Side-chain requirements of a minibinder for a Streptomyces acyl carrier protein

A surface rich in carboxylates poses a chemical problem for a binder, because every charged group it covers gives up some contact with water. The site considered here, on an acyl carrier protein from Streptomyces, is such a surface, with glutamates and aspartates interspersed among a few aliphatic side chains and arginines.

Target sequence: MNAAEVVNTLLVQRFGVAPADITHETPLRTLRLDSLALEELRVLIEERLDIDLDEVSLTPRNTVGQLVTAVDGNVPA

Starting binder sequence: NYSGYTEEELKIRAQKVLDRIEELFSDEEKEIFSSEENKKIREFLKELLVYGAKTGSPRYLRSFKKAAKEFSERYGKPRMKDIMVREAEKLLQ

Predicted structure:
Amino acid sequence: MNAAEVVNTLLVQRFGVAPADITHETPLRTLRLDSLALEELRVLIEERLDIDLDEVSLTPRNTVGQLVTAVDGNVPA
Amino acid sequence: NYSGYTEEELKIRAQKVLDRIEELFSDEEKEIFSSEENKKIREFLKELLVYGAKTGSPRYLRSFKKAAKEFSERYGKPRMKDIMVREAEKLLQ
């Protein structure tokens, strides 16, 4: 239940992303995630990890790795 | 004030908000909102209303407003956002 596992699971199971397409360099826009899909993803991550990501800037230009890093930085120690 | 409501009761109330939103939409706006391609967006919006009512947390209304804005911009229909937000606020504020 770490940040990478939650993000990858949601991308695959909720958004239909093929696991082979997910690398830390993969831009979110190439996974066909527009701003609305990213808002859904943000809420789902927040629910799974019980965290608040309101201050995290998340755009389709961000990579999966950047998303994982931002999420991990908001998980309490 | 939704203390004591079951999740099923909150789902019914959330659906009534979505039904009211659709009722207030023009025919063109209804066609957009009710289309099969937007079914997942409607489900997400309903989830936000349920979680917002269940928890009382303002983050779900914030996410609802963001989703409504993005949706309305996608179709160039700013009036849709205004209606969606106004009706969601009646449930969640």

All structures and outcomes are computed, reflecting predicted interface quality without experimental support.

The 93-residue binder meets the target with helices 3 and 4. The target's helices present Leu36 and Val43 alongside Glu39, Glu40, Glu46, Glu47, Arg14 and Arg42, while its loops contribute Asp34, Asp50, Asp52 and Asp54. Each variant is made from, and compared with, the best design so far, termed the incumbent.

1. With binder Phe44 to Asp and Arg59 to Lys, computed binding goes down sharply. In the incumbent, Phe44 on helix 3 rests against target Glu39, Glu40 and Val43, and Arg59 on helix 4 hydrogen-bonds to the backbone of target Ile51. The variant cannot be placed reliably. A carboxylate among glutamates is plausibly repelled, although the substitutions are not tested separately.

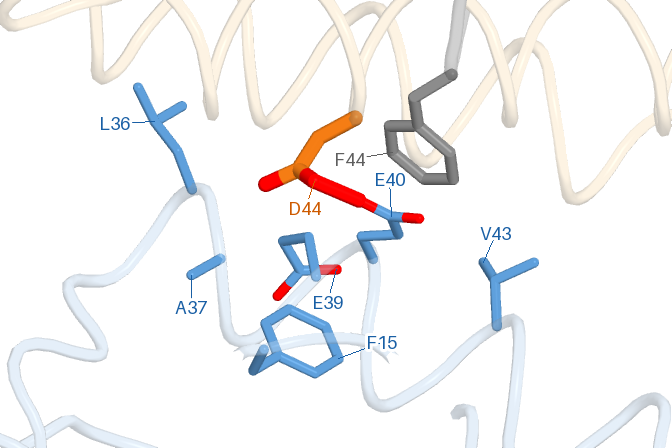
Binder Phe44 to Asp, with the old side chain gray, the new one orange and target residues, including Glu39, Glu40 and Val43, blue. Here and below, any dashes link polar atoms that lie close in one sampled model; the text goes by what most predictions agree on, which may be fewer bonds.

2. Binder Phe44 to Lys and Arg62 to Glu make the modelled interface deteriorate severely. No dependable binding geometry emerges. Lysine complements the nearby acids but lacks the flat packing surface of the ring, while glutamate reverses the charge of a helix 4 residue that pairs with target Asp54. Either change could be responsible.

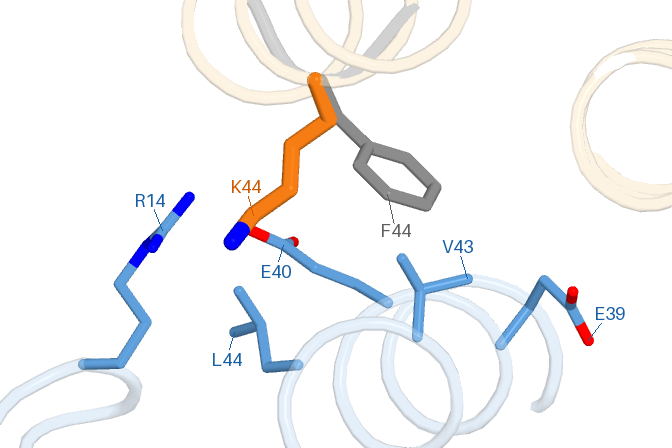
Binder Phe44 to Lys, superimposed on the incumbent's pose, with target Glu39, Glu40 and Val43.

3. Computed binding goes down when binder Ile41 is changed to Lys. The isoleucine, on helix 3, lies against target Leu36, and the variant's position on the target is uncertain. A charged side chain is probably a poor partner for this leucine.

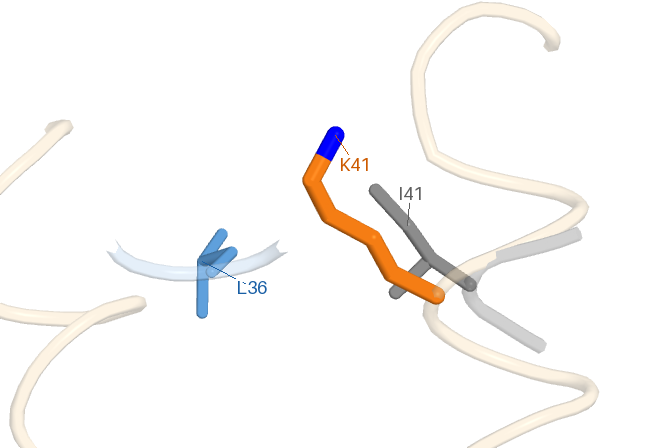
Binder Ile41 to Lys, shown with target Leu36.

4. Binder Glu47 to Arg and Lys66 to Arg improve the modelled interface greatly, and this variant becomes the incumbent. On helix 3, binder residue 47 exchanges a salt bridge to target Arg14 for one to target Glu47. On helix 4, Arg66 keeps the lysine's pairing with target Glu39 and also reaches Asp54, despite the nearby target Arg42. Binder Arg59 gains a bridge to target Glu46, while binder Phe44 and Tyr51 lose some packing. Better charge complementarity is a likely explanation, with the credit belonging to the pair.

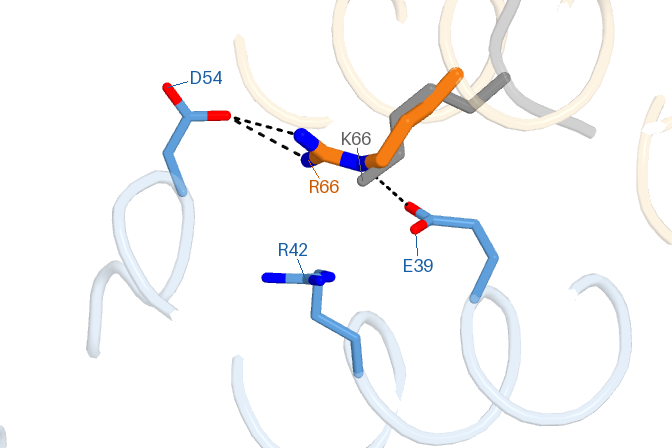
Binder Lys66 to Arg, with target Glu39, Arg42 and Asp54.

5. Binder Ile41 to Val and Ala67 to Tyr leave computed binding about level, and neither is retained. The shorter valine only grazes target Leu36, whereas the tyrosine on helix 4 packs against that leucine, which alanine scarcely reaches. These effects may cancel, though other contacts also rearrange, including loss of the bridge from binder Arg59 to target Glu46.

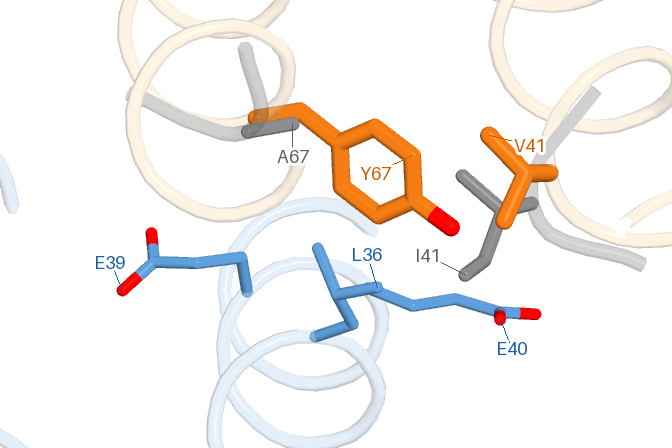
Binder Ala67 to Tyr and Ile41 to Val, with target Leu36, Glu39 and Glu40.

6. With binder Glu70 to Ile, computed binding goes up, giving a new incumbent. Both side chains pack from helix 4 against target Ser35 and Leu36, and binder Phe44 now regains contact with target Val43. The gain belongs to this single substitution, probably because isoleucine suits the leucine and removes a negative charge facing an acidic surface.

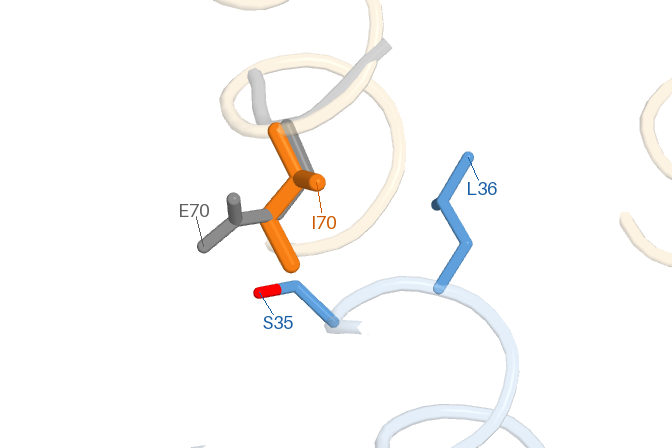
Binder Glu70 to Ile, with target Ser35 and Leu36.

7. The modelled interface deteriorates markedly with binder Leu48 to Met and Arg59 to Asn. Methionine preserves the helix 3 contact with target Val43. Asparagine hydrogen-bonds to target Glu47, replacing the arginine's packing on target Glu46 and its salt bridge to Asp50. The binder shifts, and its Arg47 and Tyr60 lose their polar links to target Glu47. Losing a long cationic anchor may cause this movement, but methionine could contribute.

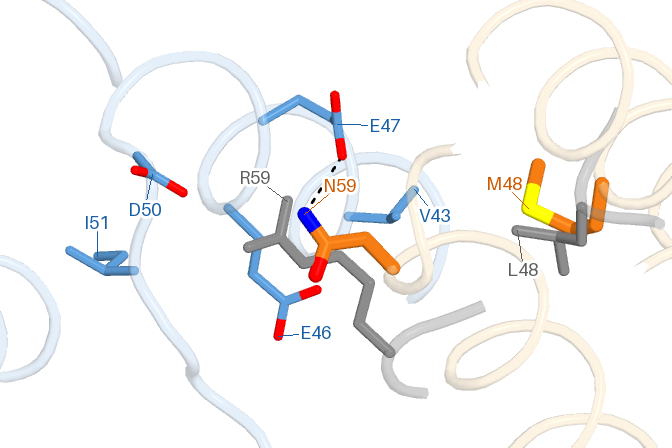
Binder Arg59 to Asn and Leu48 to Met, with target Val43, Glu46, Glu47 and Asp50.

8. Binder Phe44 to Met, on its own, sends computed binding steeply down. The ring spans target Glu39, Glu40 and Val43, whereas methionine retains only Glu40. Binder Arg47 turns from target Glu47 to Glu40, and binder Tyr60 loses its hydrogen bond to target Glu47. Hydrophobicity alone appears insufficient here, suggesting that the ring's breadth and rigidity matter.

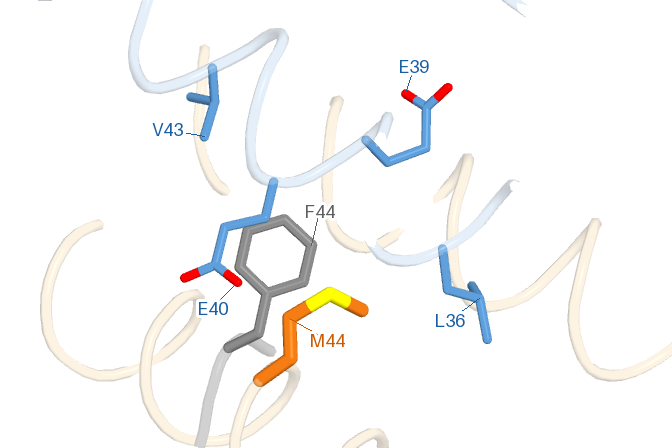
Binder Phe44 to Met, with target Leu36, Glu39, Glu40 and Val43.

9. When binder Arg47 to Met is combined with Arg59 to Ile, the modelled interface deteriorates. Methionine makes no persistent contact, forfeiting the bridge to target Glu47. Isoleucine lies against target Val43, Glu46 and Glu47 but cannot pair with Asp50, and binder Arg62 loses its bridge to target Asp54. The added packing seemingly fails to repay the lost ion pairs.

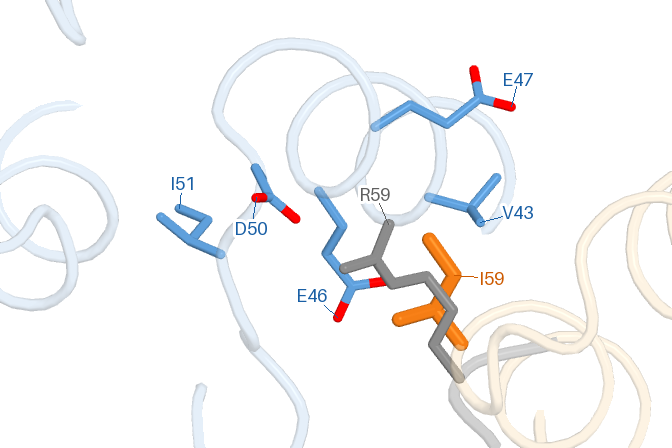
Binder Arg59 to Ile, with target Val43, Glu46, Glu47 and Asp50.

10. Binder Arg62 to Pro and Arg66 to Leu bring computed binding far down. In the incumbent, Arg62 pairs with target Asp52 and Asp54, and Arg66 with target Glu39 and Asp54. The variant has no trustworthy docked arrangement, so the cause is inferred: both charges disappear, and proline may also distort helix 4.

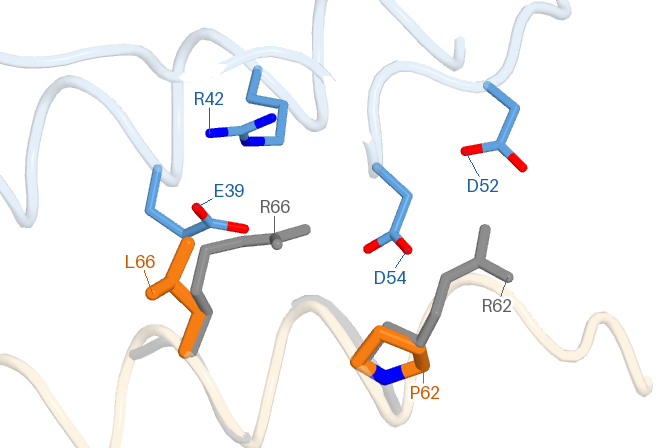
Binder Arg66 to Leu and Arg62 to Pro, overlaid on the incumbent's pose, with target Glu39, Arg42, Asp52 and Asp54.

11. With binder Phe44 to Tyr and Ile70 to Leu, the modelled interface deteriorates greatly. Tyrosine hydrogen-bonds to the backbone of target Glu39 but keeps only the Glu40 portion of the phenylalanine's packing. Leucine still meets target Ser35 and Leu36 and adds Glu39. Accommodating the hydroxyl may displace the ring, although an effect of leucine's different branching cannot be excluded.

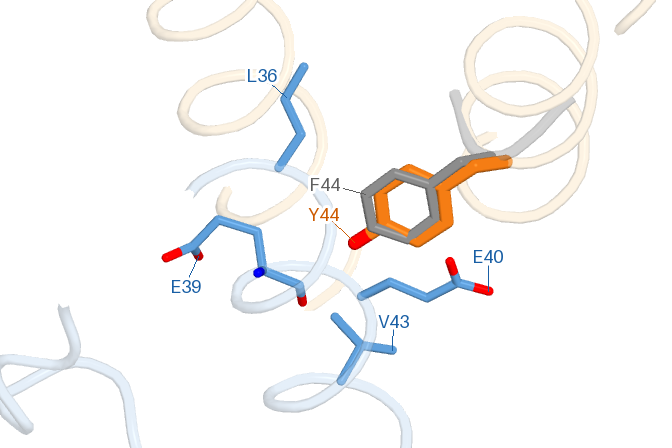
Binder Phe44 to Tyr, with target Leu36, Glu39, Glu40 and Val43.

12. For binder Phe44 to Lys with Ser63 to Thr, computed binding goes down heavily. The prediction settles on no reliable pose, leaving it unclear whether threonine can keep the serine's hydrogen bond from helix 4 to target Glu39. Loss of the ring's packing is the likelier cause, given variant 8.

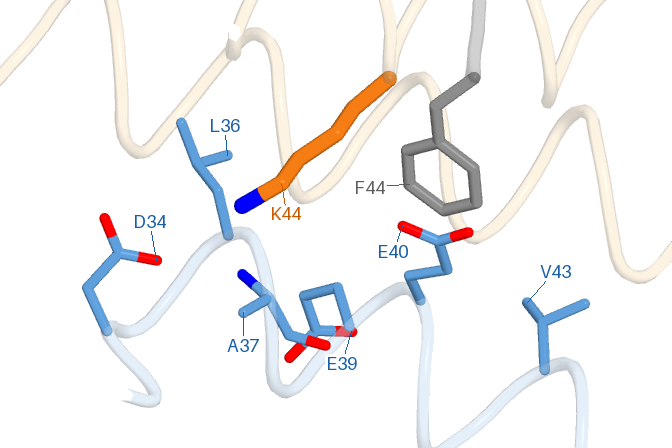
Binder Phe44 to Lys, with target Leu36, Glu39, Glu40 and Val43.

13. Binder Ser63 to Arg and Arg66 to Trp cause the modelled interface to deteriorate severely. Arg63 trades the hydrogen bond to target Glu39 for bridges to Glu46 and Asp54, but approaches the like-charged target Arg42. Tryptophan covers target Ser35, Leu36 and Glu39 without replacing the former ion pairs. Binder Leu48 also loses target Val43, and binder Arg59 moves from target Asp50 to Asp52, suggesting that the added bulk disturbs neighbouring contacts.

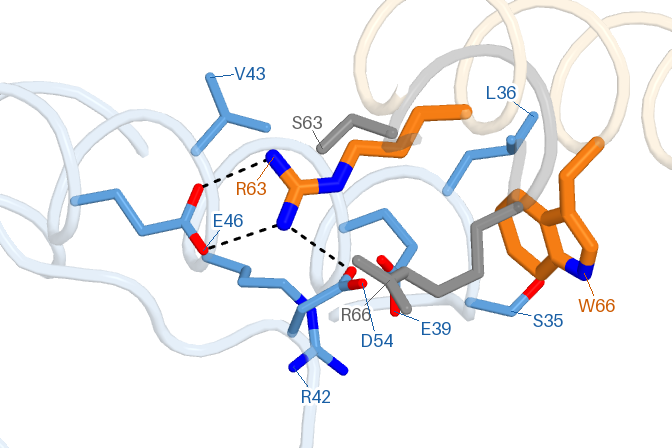
Binder Arg66 to Trp and Ser63 to Arg, with target Leu36, Glu39, Arg42, Glu46 and Asp54.

14. Computed binding goes up with binder Tyr51 to Asp and Ser63 to Ala, and both enter the incumbent. The local contacts do not explain this. On helix 3, a marginal contact with target Glu47 gives way to a like charge beside it, while alanine surrenders the hydrogen bond to target Glu39 and merely brushes Val43. The benefit may be indirect, since binder Arg59 gains a hydrogen bond to the backbone of target Glu46 and packs against target Glu47, although binder Phe44 loses target Val43.

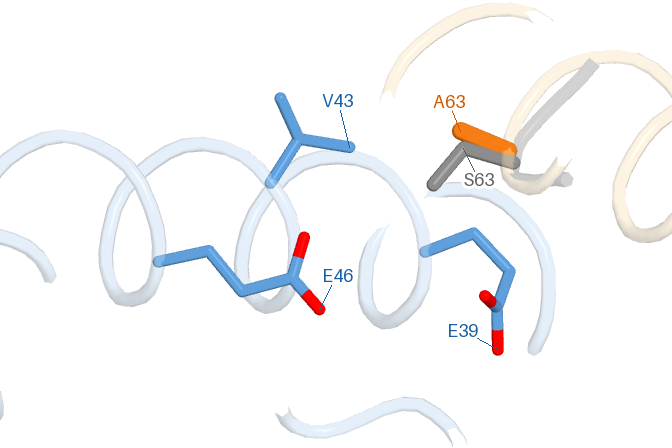
Binder Ser63 to Ala, with target Glu39, Val43 and Glu46.

15. Following binder Arg47 to Val and Arg59 to Tyr, the modelled interface deteriorates sharply. Valine has no lasting contact in place of the bridge to target Glu47. Tyrosine lies against target Glu46 and Ile51 and hydrogen-bonds to Asp50, where arginine forms salt bridges with Glu46 and Asp50. Neutral contacts appear to be poor replacements along this acidic stretch.

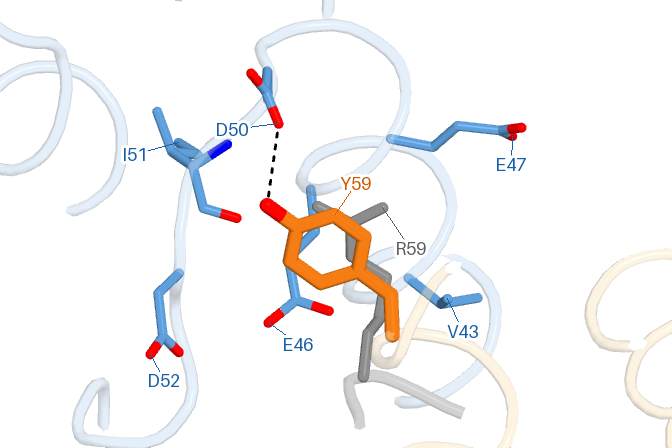
Binder Arg59 to Tyr, with target Glu46, Glu47, Asp50 and Ile51.

16. Binder Arg47 to Ala and Arg59 to Pro take computed binding far down. Alanine makes no stable contact, and proline keeps only the packing on target Glu46. A new bridge from binder Arg62 to that glutamate does not compensate. As in variants 9 and 15, removal of both cations is a plausible cause, here possibly compounded by proline's constrained backbone.

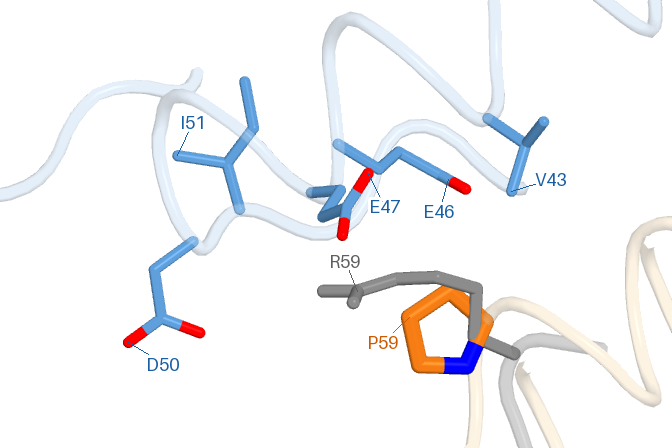
Binder Arg59 to Pro, with target Val43, Glu46, Glu47 and Asp50.

17. With binder Lys11 to Arg and Arg74 to Met, the modelled interface is essentially unchanged in quality, and the incumbent stays. Binder residue 11, on helix 1, has no sustained target contact in either form. On helix 4, methionine preserves the packing against target Leu36 but loses the bridge to target Asp34, suggesting that this ion pair is dispensable.

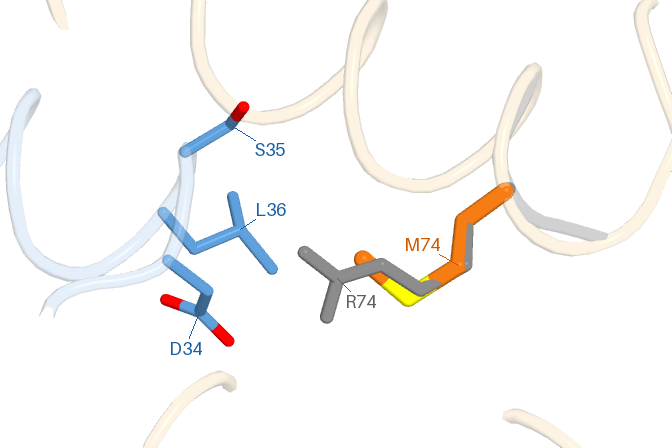
Binder Arg74 to Met, with target Asp34, Ser35 and Leu36.

18. Computed binding goes down with binder Ile70 to Glu and Arg74 to Lys. Glutamate still meets target Ser35 and Leu36 but places a negative charge near target Glu39. Lysine loses the bridge to target Asp34 and hardly reaches Leu36. Extra packing on target Val43 elsewhere does not offset these changes. The result agrees with variant 6, although lysine may share the responsibility.

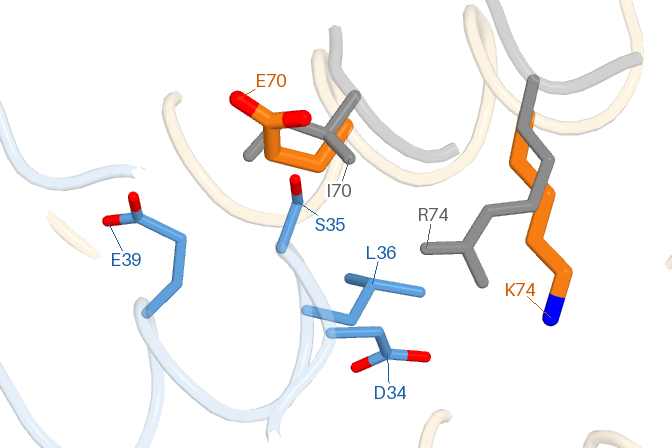
Binder Ile70 to Glu and Arg74 to Lys, with target Asp34, Ser35, Leu36 and Glu39.

The best design overall is variant 14, which carries binder Glu47 to Arg, Tyr51 to Asp, Ser63 to Ala, Lys66 to Arg and Glu70 to Ile. Its interface is confidently modelled, and its computed binding is far above that of the start.

Final binder sequence: NYSGYTEEELKIRAQKVLDRIEELFSDEEKEIFSSEENKKIREFLKRLLVDGAKTGSPRYLRAFKRAAKIFSERYGKPRMKDIMVREAEKLLQ

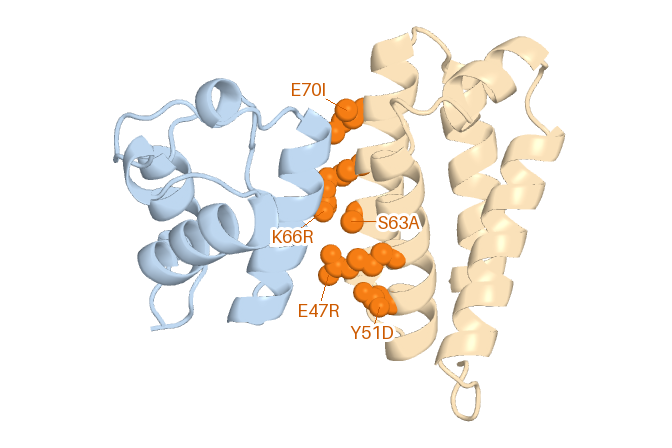
The final complex, with the target pale blue, the binder pale orange and side chains that differ from the start as orange spheres.

The predictions favor a binder that covers the target's helical face with nonpolar side chains and reaches the surrounding acids with arginines. Phenylalanine is the clearest preference, at binder position 44 over target Glu39 and Glu40: every variant replacing it fares far worse, including the one with methionine alone. Binder Leu48 and Tyr60 cover target Val43. Around target Leu36, the predictions favor isoleucine over lysine at binder position 41 and over glutamate at 70, with binder Phe71 adding packing and position 74 apparently accepting arginine or methionine.

Arginines are favored at binder positions 47, 59, 62 and 66, facing target Glu47, Glu46, Asp50, Asp52, Asp54 and Glu39, although their individual contributions are never isolated. Binder Ala63 and Asp51 are supported only as a pair. The changes to avoid, by these predictions, are charges at the nonpolar positions, added bulk at 63 and 66 together, and the exchange of those arginines for neutral or acidic residues, even where the replacement offers new packing or a hydrogen bond.